# A Minibinder Against an Actinomycetota DUF892 Family Protein

The starting design, a 65-residue helical minibinder, lay across a largely helical face of a DUF892 family protein from Actinomycetota. All structures and binding effects described here are model predictions, not experimental findings.

Target sequence: MSSAEHPDPDRLLATYLQDHRAGAAAGLALAQRCARSNEGTPLGDVLTEIAREIDEDRQALDDIMGRLDVSESQLKSLGARAGELVGRVKTNGVLTGYSPSSRVVELEGLLAGVSGKRRLWASLSATASTRPELDEAELRALFARATSQIERLEAEHDRAAASAFARAGTTP

Starting design: SSYSPEERRAIKVAQVLLDFLDEYEQSGRKLSREEAVARLRELFEAEGVENPEEEIEAFVERLFR

The binder's first helix supplied most of the interface. Its I11 rested against target A25 and L28, and its L18 against target A29, L30, R33, V86 and K90. On either side, binder E7 formed salt bridges with target R21 and R58, and binder D22 with target R33. The binder's N-terminal loop reached target D55, while its third helix ran alongside target S77 to R88.

## D22->Y

In silico, D22->Y raised affinity for the target. The aspartate's salt bridge with target R33 gave way to a tyrosine that lay against target R33, K90 and E106 and hydrogen-bonded to the last. Binder E25 also gained a backbone hydrogen bond with target Y98. A neutral residue may suit these mixed charges better than an acid. The mutant became the incumbent, the best design so far and the basis for subsequent replacements.

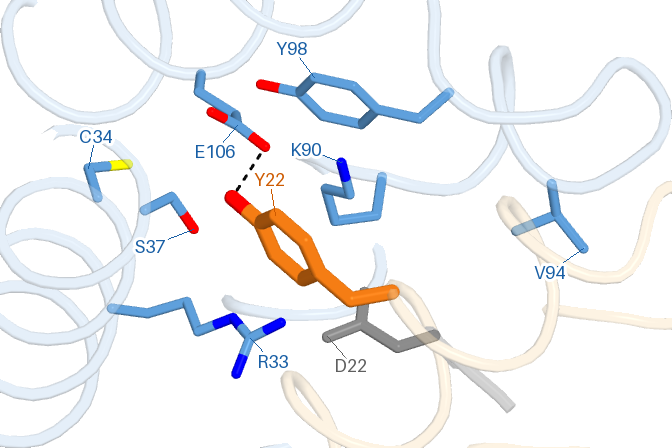
D22->Y near target R33, K90 and E106, with the old side chain gray, the new one orange and target residues blue. Throughout, dashed lines are the polar contacts of just the one model drawn; the text counts only contacts that most of the models share.

## D19->Q

Mutant D19->Q was predicted to be strongly affinity-lowering. In the incumbent, D19 formed a salt bridge with target R33; with glutamine, the binder could not be placed reliably. An amide can hydrogen-bond but carries no charge, suggesting that the charge mattered.

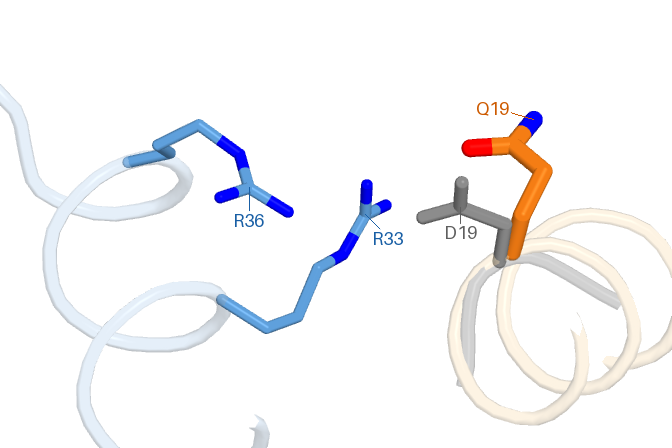
D19->Q laid onto the incumbent's pose, beside target R33 and R36.

## L18->A and Y22->S

L18->A with Y22->S: a far worse predicted binder. Leucine had contacted target A29, L30, R33 and V86, and tyrosine target R33, K90 and E106. Shortening both left no dependable model of the complex, probably through lost packing, although the pair alone could not apportion the damage.

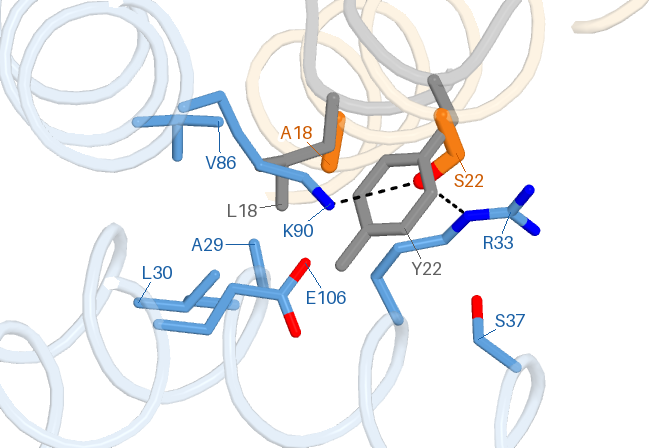
L18->A and Y22->S among target A29, L30, R33, V86, K90 and E106.

## Y22->S

The modelled interaction was essentially unaffected by Y22->S alone. Serine gave up the ring's packing and its bond to target E106 but hydrogen-bonded to target R33. The ring therefore seemed dispensable, pointing to L18->A as the main liability in the preceding pair. The incumbent kept Y22.

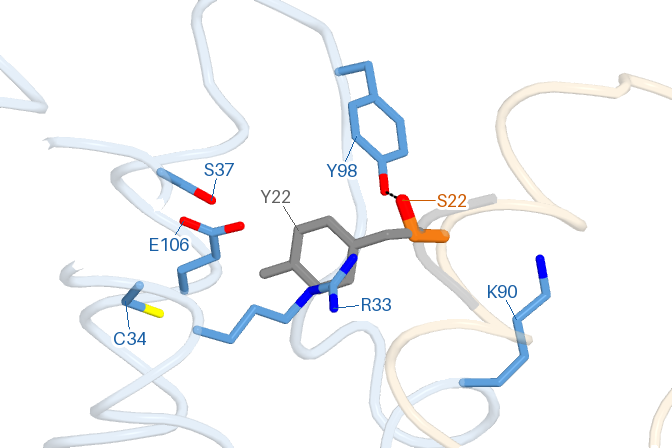
Y22->S near target R33, K90 and E106.

## R62->E

By computation, R62->E sharply lowered affinity. The binder's arginine had lain against target G87 and T91, close to the like charge of target R88. Glutamate might have relieved that repulsion, yet no credible binding arrangement emerged. The long arginine's packing may have outweighed its electrostatic cost.

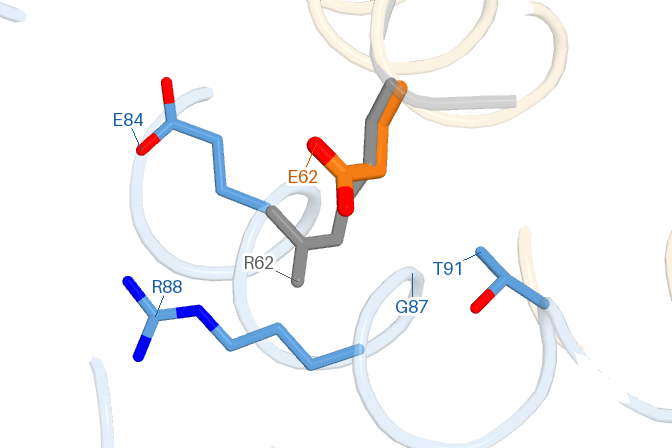
R62->E superimposed on the incumbent's pose, near target G87, R88 and T91.

## Y24->I

The prediction classed Y24->I as affinity-enhancing. Contact shifted from target L95 to V94, while binder E25 lost its backbone bond with target Y98. A compact, branched hydrocarbon may fit this nonpolar stretch of target loop more comfortably than a phenol ring. I24 joined Y22 in the incumbent.

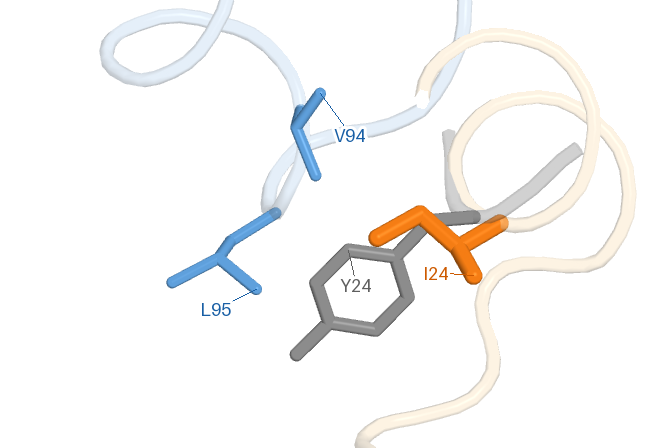
Y24->I beside target V94 and L95.

## Y3->F and D19->A

Y3->F with D19->A: a much poorer binder in the model. Y3 had rested on target D55 and R58, hydrogen-bonding to the former, while D19 paired with target R33. Without the hydroxyl and carboxylate, the binder's position was uncertain. The earlier glutamine result made D19 a likely cause, but the effect of Y3->F was not isolated.

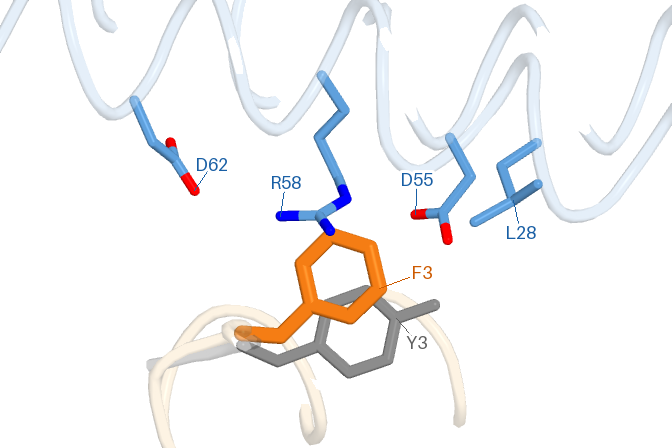
Y3->F laid onto the incumbent's pose, near target L28, D55 and R58.

## Q26->R

The predicted interaction benefited from Q26->R. Glutamine had only grazed target Y98, whereas arginine hydrogen-bonded to target S37. Binder E25 regained its backbone bond with target Y98, and binder S1 gained a hydrogen bond to target D55. These additions apparently offset the new positive charge near target R33. R26 was carried forward.

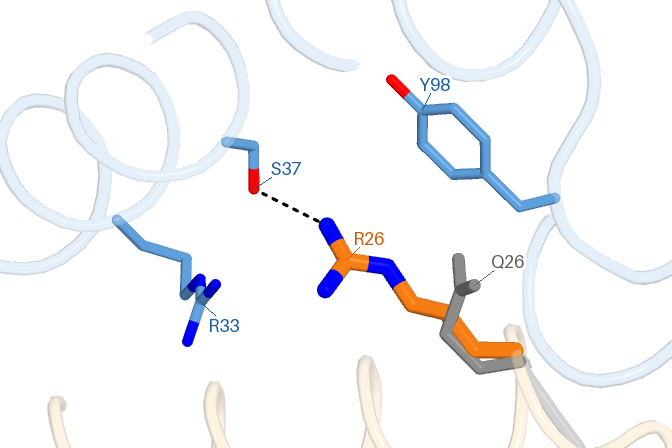
Q26->R among target R33, S37 and Y98.

## Y22->K

In silico, Y22->K greatly reduced affinity. Lysine formed a salt bridge with target E106 but surrendered tyrosine's packing against that residue and target R33. With aspartate also inferior and serine tolerated, a plausible reading was that either charge at this position met a repelling neighbour as well as an attracting one.

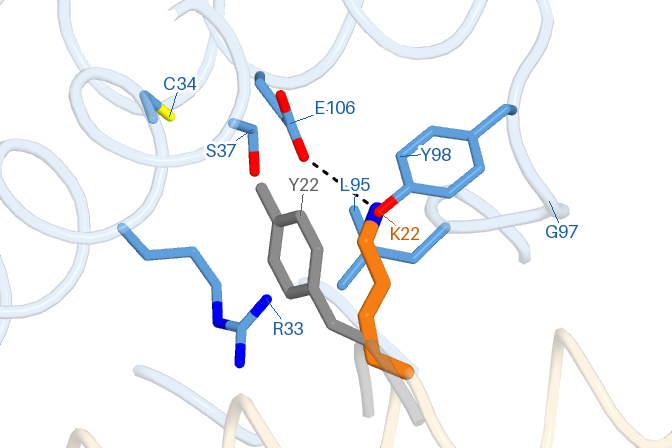
Y22->K near target R33, Y98 and E106.

## S2->E and L63->F

The combination of S2->E and L63->F was computed to be roughly affinity-preserving. Position 2 stayed at the fringe of target R58 and Q59. Phenylalanine exchanged leucine's contact with target V94 for packing on target G87 and backbone hydrogen bonds involving target G87 and K90. Binder L18, however, lost contact with target R33 and V86. Gains and losses may have cancelled, and neither replacement was kept.

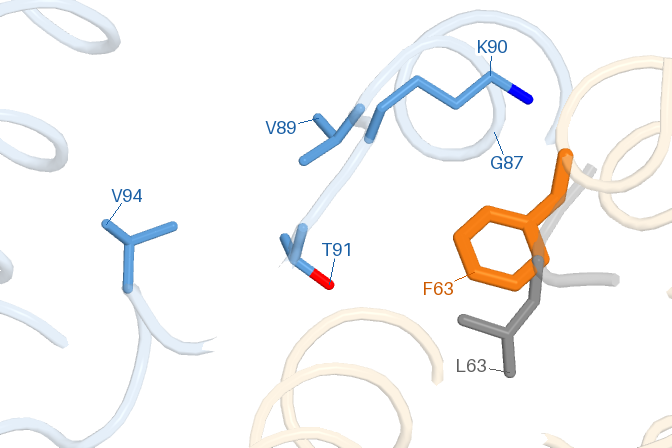
L63->F near target G87, K90 and V94.

## D19->Y

D19->Y: a far weaker binder by prediction. Aspartate by now bridged both target R33 and R36, and the tyrosine mutant had no well-defined placement. Aromatic rings can stack against arginine, but this result, like those involving glutamine and alanine, suggested that the arginine pair called for an acid.

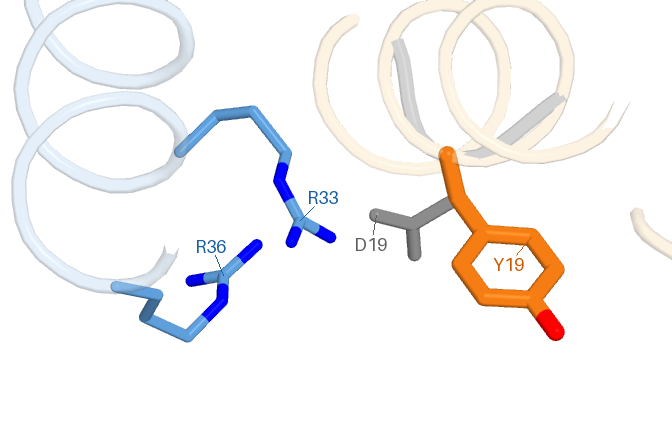
D19->Y overlaid on the incumbent's pose, beside target R33 and R36.

## E7->H

The computed interaction suffered severely with E7->H. Glutamate had formed salt bridges with target R21 and R58, despite the nearby acid of target D62. Histidine, shorter and mostly uncharged, presumably could not hold both arginines, and no trustworthy complex was obtained.

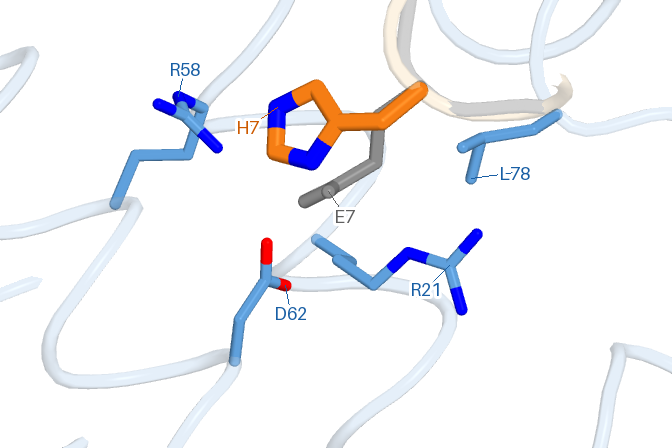
E7->H laid onto the incumbent's pose, among target R21, R58 and D62.

## S2->E and I24->Y

In the model, S2->E with I24->Y lowered affinity. Position 2 again only brushed target R58 and Q59. Isoleucine's light touch on target V94 gave way to a tyrosine without a consistent partner. The decline agreed with the earlier preference for I24, although E2 could also have contributed.

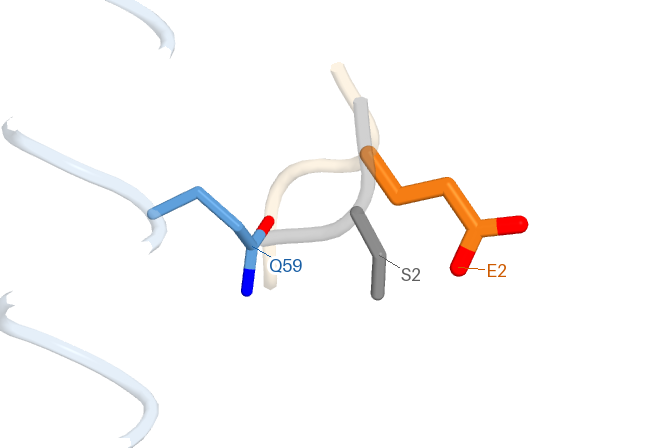
S2->E beside target Q59.

## A14->E

Mutant A14->E was predicted to be severely affinity-lowering. Alanine had made only glancing contact with target A25, A26, A29 and V86, yet glutamate left the binding geometry unresolved. A larger, charged group probably found neither room nor a compensating charge in this nonpolar patch.

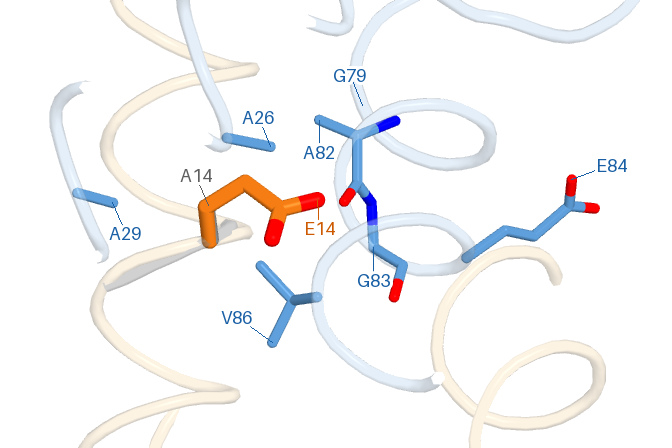
A14->E superimposed on the incumbent's pose, near target A26, A29, A82 and V86.

## I24->Y and L63->F

I24->Y with L63->F: little change in expected binding. Both positions lost contact with target V94; tyrosine found no stable substitute, while phenylalanine settled against target T91. Binder A58 also gained contact with target A80 and E84. This third-helix packing may have compensated for losing I24, but the incumbent stood.

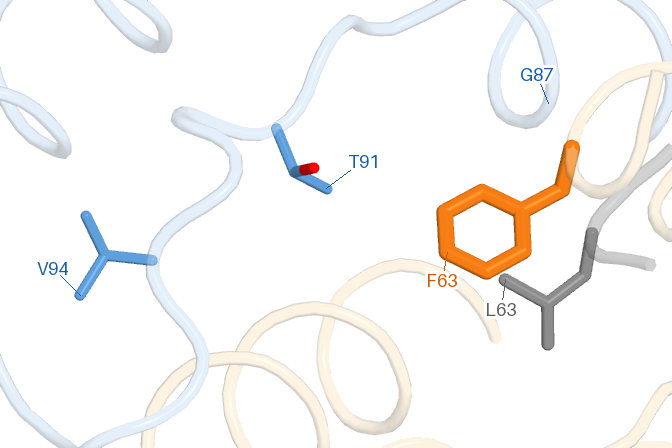
L63->F among target G87, T91 and V94.

## S1->L and E55->Y

The modelled interaction benefited from S1->L together with E55->Y. Serine's hydrogen bonds to target D55 and R58 gave way to leucine packing against target D55, E56 and Q59, and binder S2 gained a hydrogen bond to that glutamine. At binder position 55, tyrosine kept the contacts with target G79 and A80 but lost the bond to target S77. The new terminal packing offered a possible explanation, though neither replacement was tested alone. Both entered the incumbent.

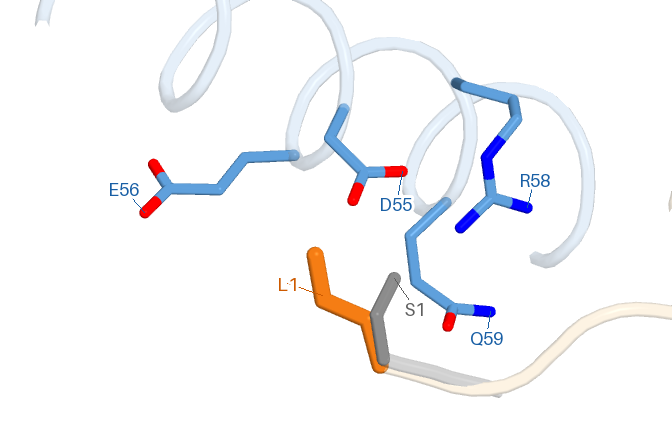
S1->L near target D55, E56, R58 and Q59.

## A14->F

In silico, A14->F cut affinity sharply. Where alanine had skimmed target A25, A26, A29 and V86, phenylalanine yielded no convincing fit. Since a hydrophobic ring failed as glutamate had, size was the likely common problem: the helices seemed to approach too closely for either.

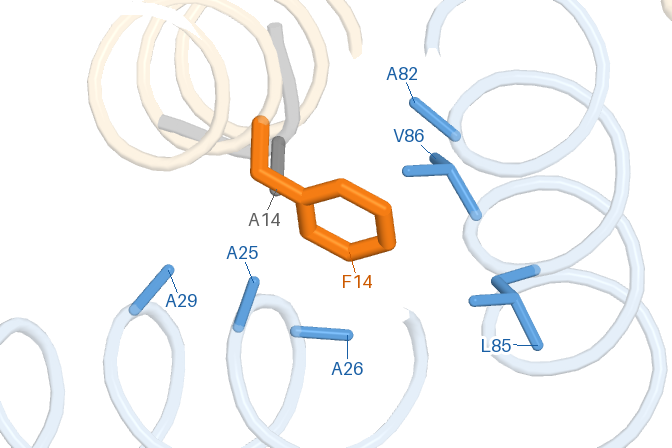
A14->F among target A25, A26, A29 and V86.

## E25->K and R62->K

The pairing of E25->K and R62->K was computed to be strongly affinity-lowering. K25 still contacted target G97, Y98 and S102, but lacked glutamate's salt bridge with target K90 and its backbone bonds to the target loop. K62 lost arginine's packing on target G87 and T91 while remaining near the positive charge of target R88. Either loss could have been responsible.

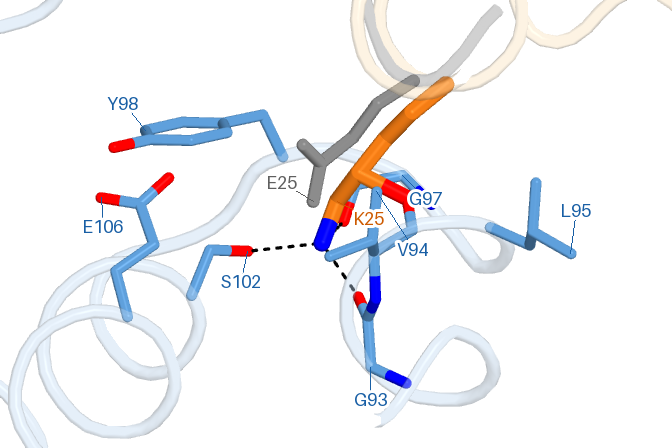
E25->K near target V94, G97, Y98 and S102.

## L1->A

L1->A: a worse predicted binder. Leucine had rested against target D55, E56 and Q59, whereas alanine scarcely reached target D55, R58 and Q59. With binder Y55 unchanged, this supported a contribution from leucine itself, probably because even polar target side chains offer carbon stems to pack against. L1 was retained.

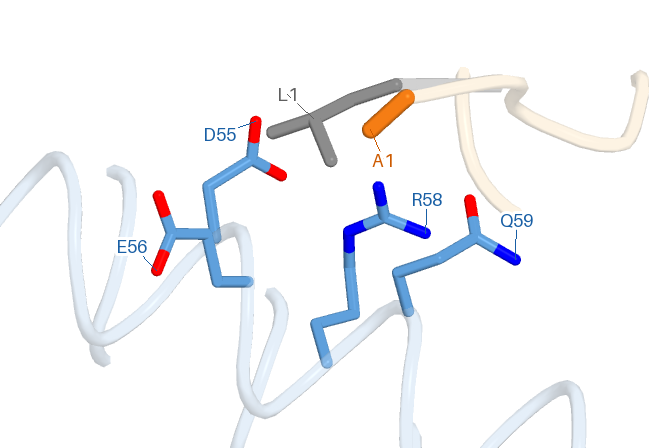
L1->A beside target D55, E56, R58 and Q59.

## The final design and the target's preferences

The best design carried S1->L, D22->Y, Y24->I, Q26->R and E55->Y. It was predicted to bind far better than the start, with a confidently modelled interface.

Final design: LSYSPEERRAIKVAQVLLDFLYEIERSGRKLSREEAVARLRELFEAEGVENPEEYIEAFVERLFR

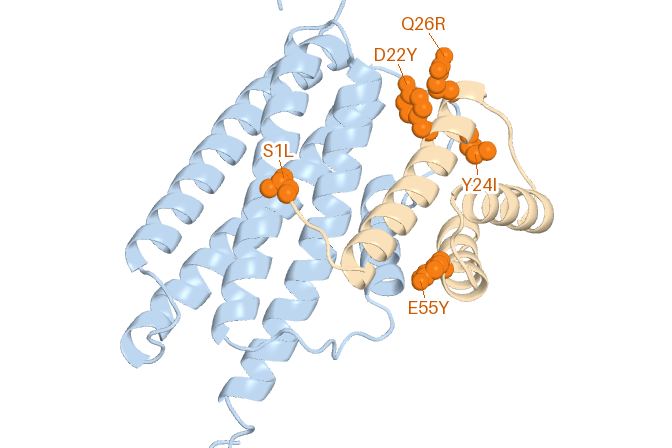
The final complex, with the target pale blue, the binder pale orange and side chains that differ from the start as orange spheres.

The predictions favored a first helix with a closely fitted nonpolar centre flanked by acids. Binder E7 met target R21 and R58, and binder D19 met target R33 and R36; E25 probably helped through target K90 and the adjacent loop. Centrally, the binder appeared to need a small residue at 14 and leucine's hydrophobic bulk at 18.

Around that core, the favored binder residues were leucine at 1, neutral tyrosine or serine at 22, isoleucine at 24, and arginine at 26 and 62, although R26 kept no clear contact in the final model to explain its benefit. The changes to avoid, by prediction, were removing the acid at 7 or 19, enlarging 14, placing a charge at 22 and reversing the charge at 62.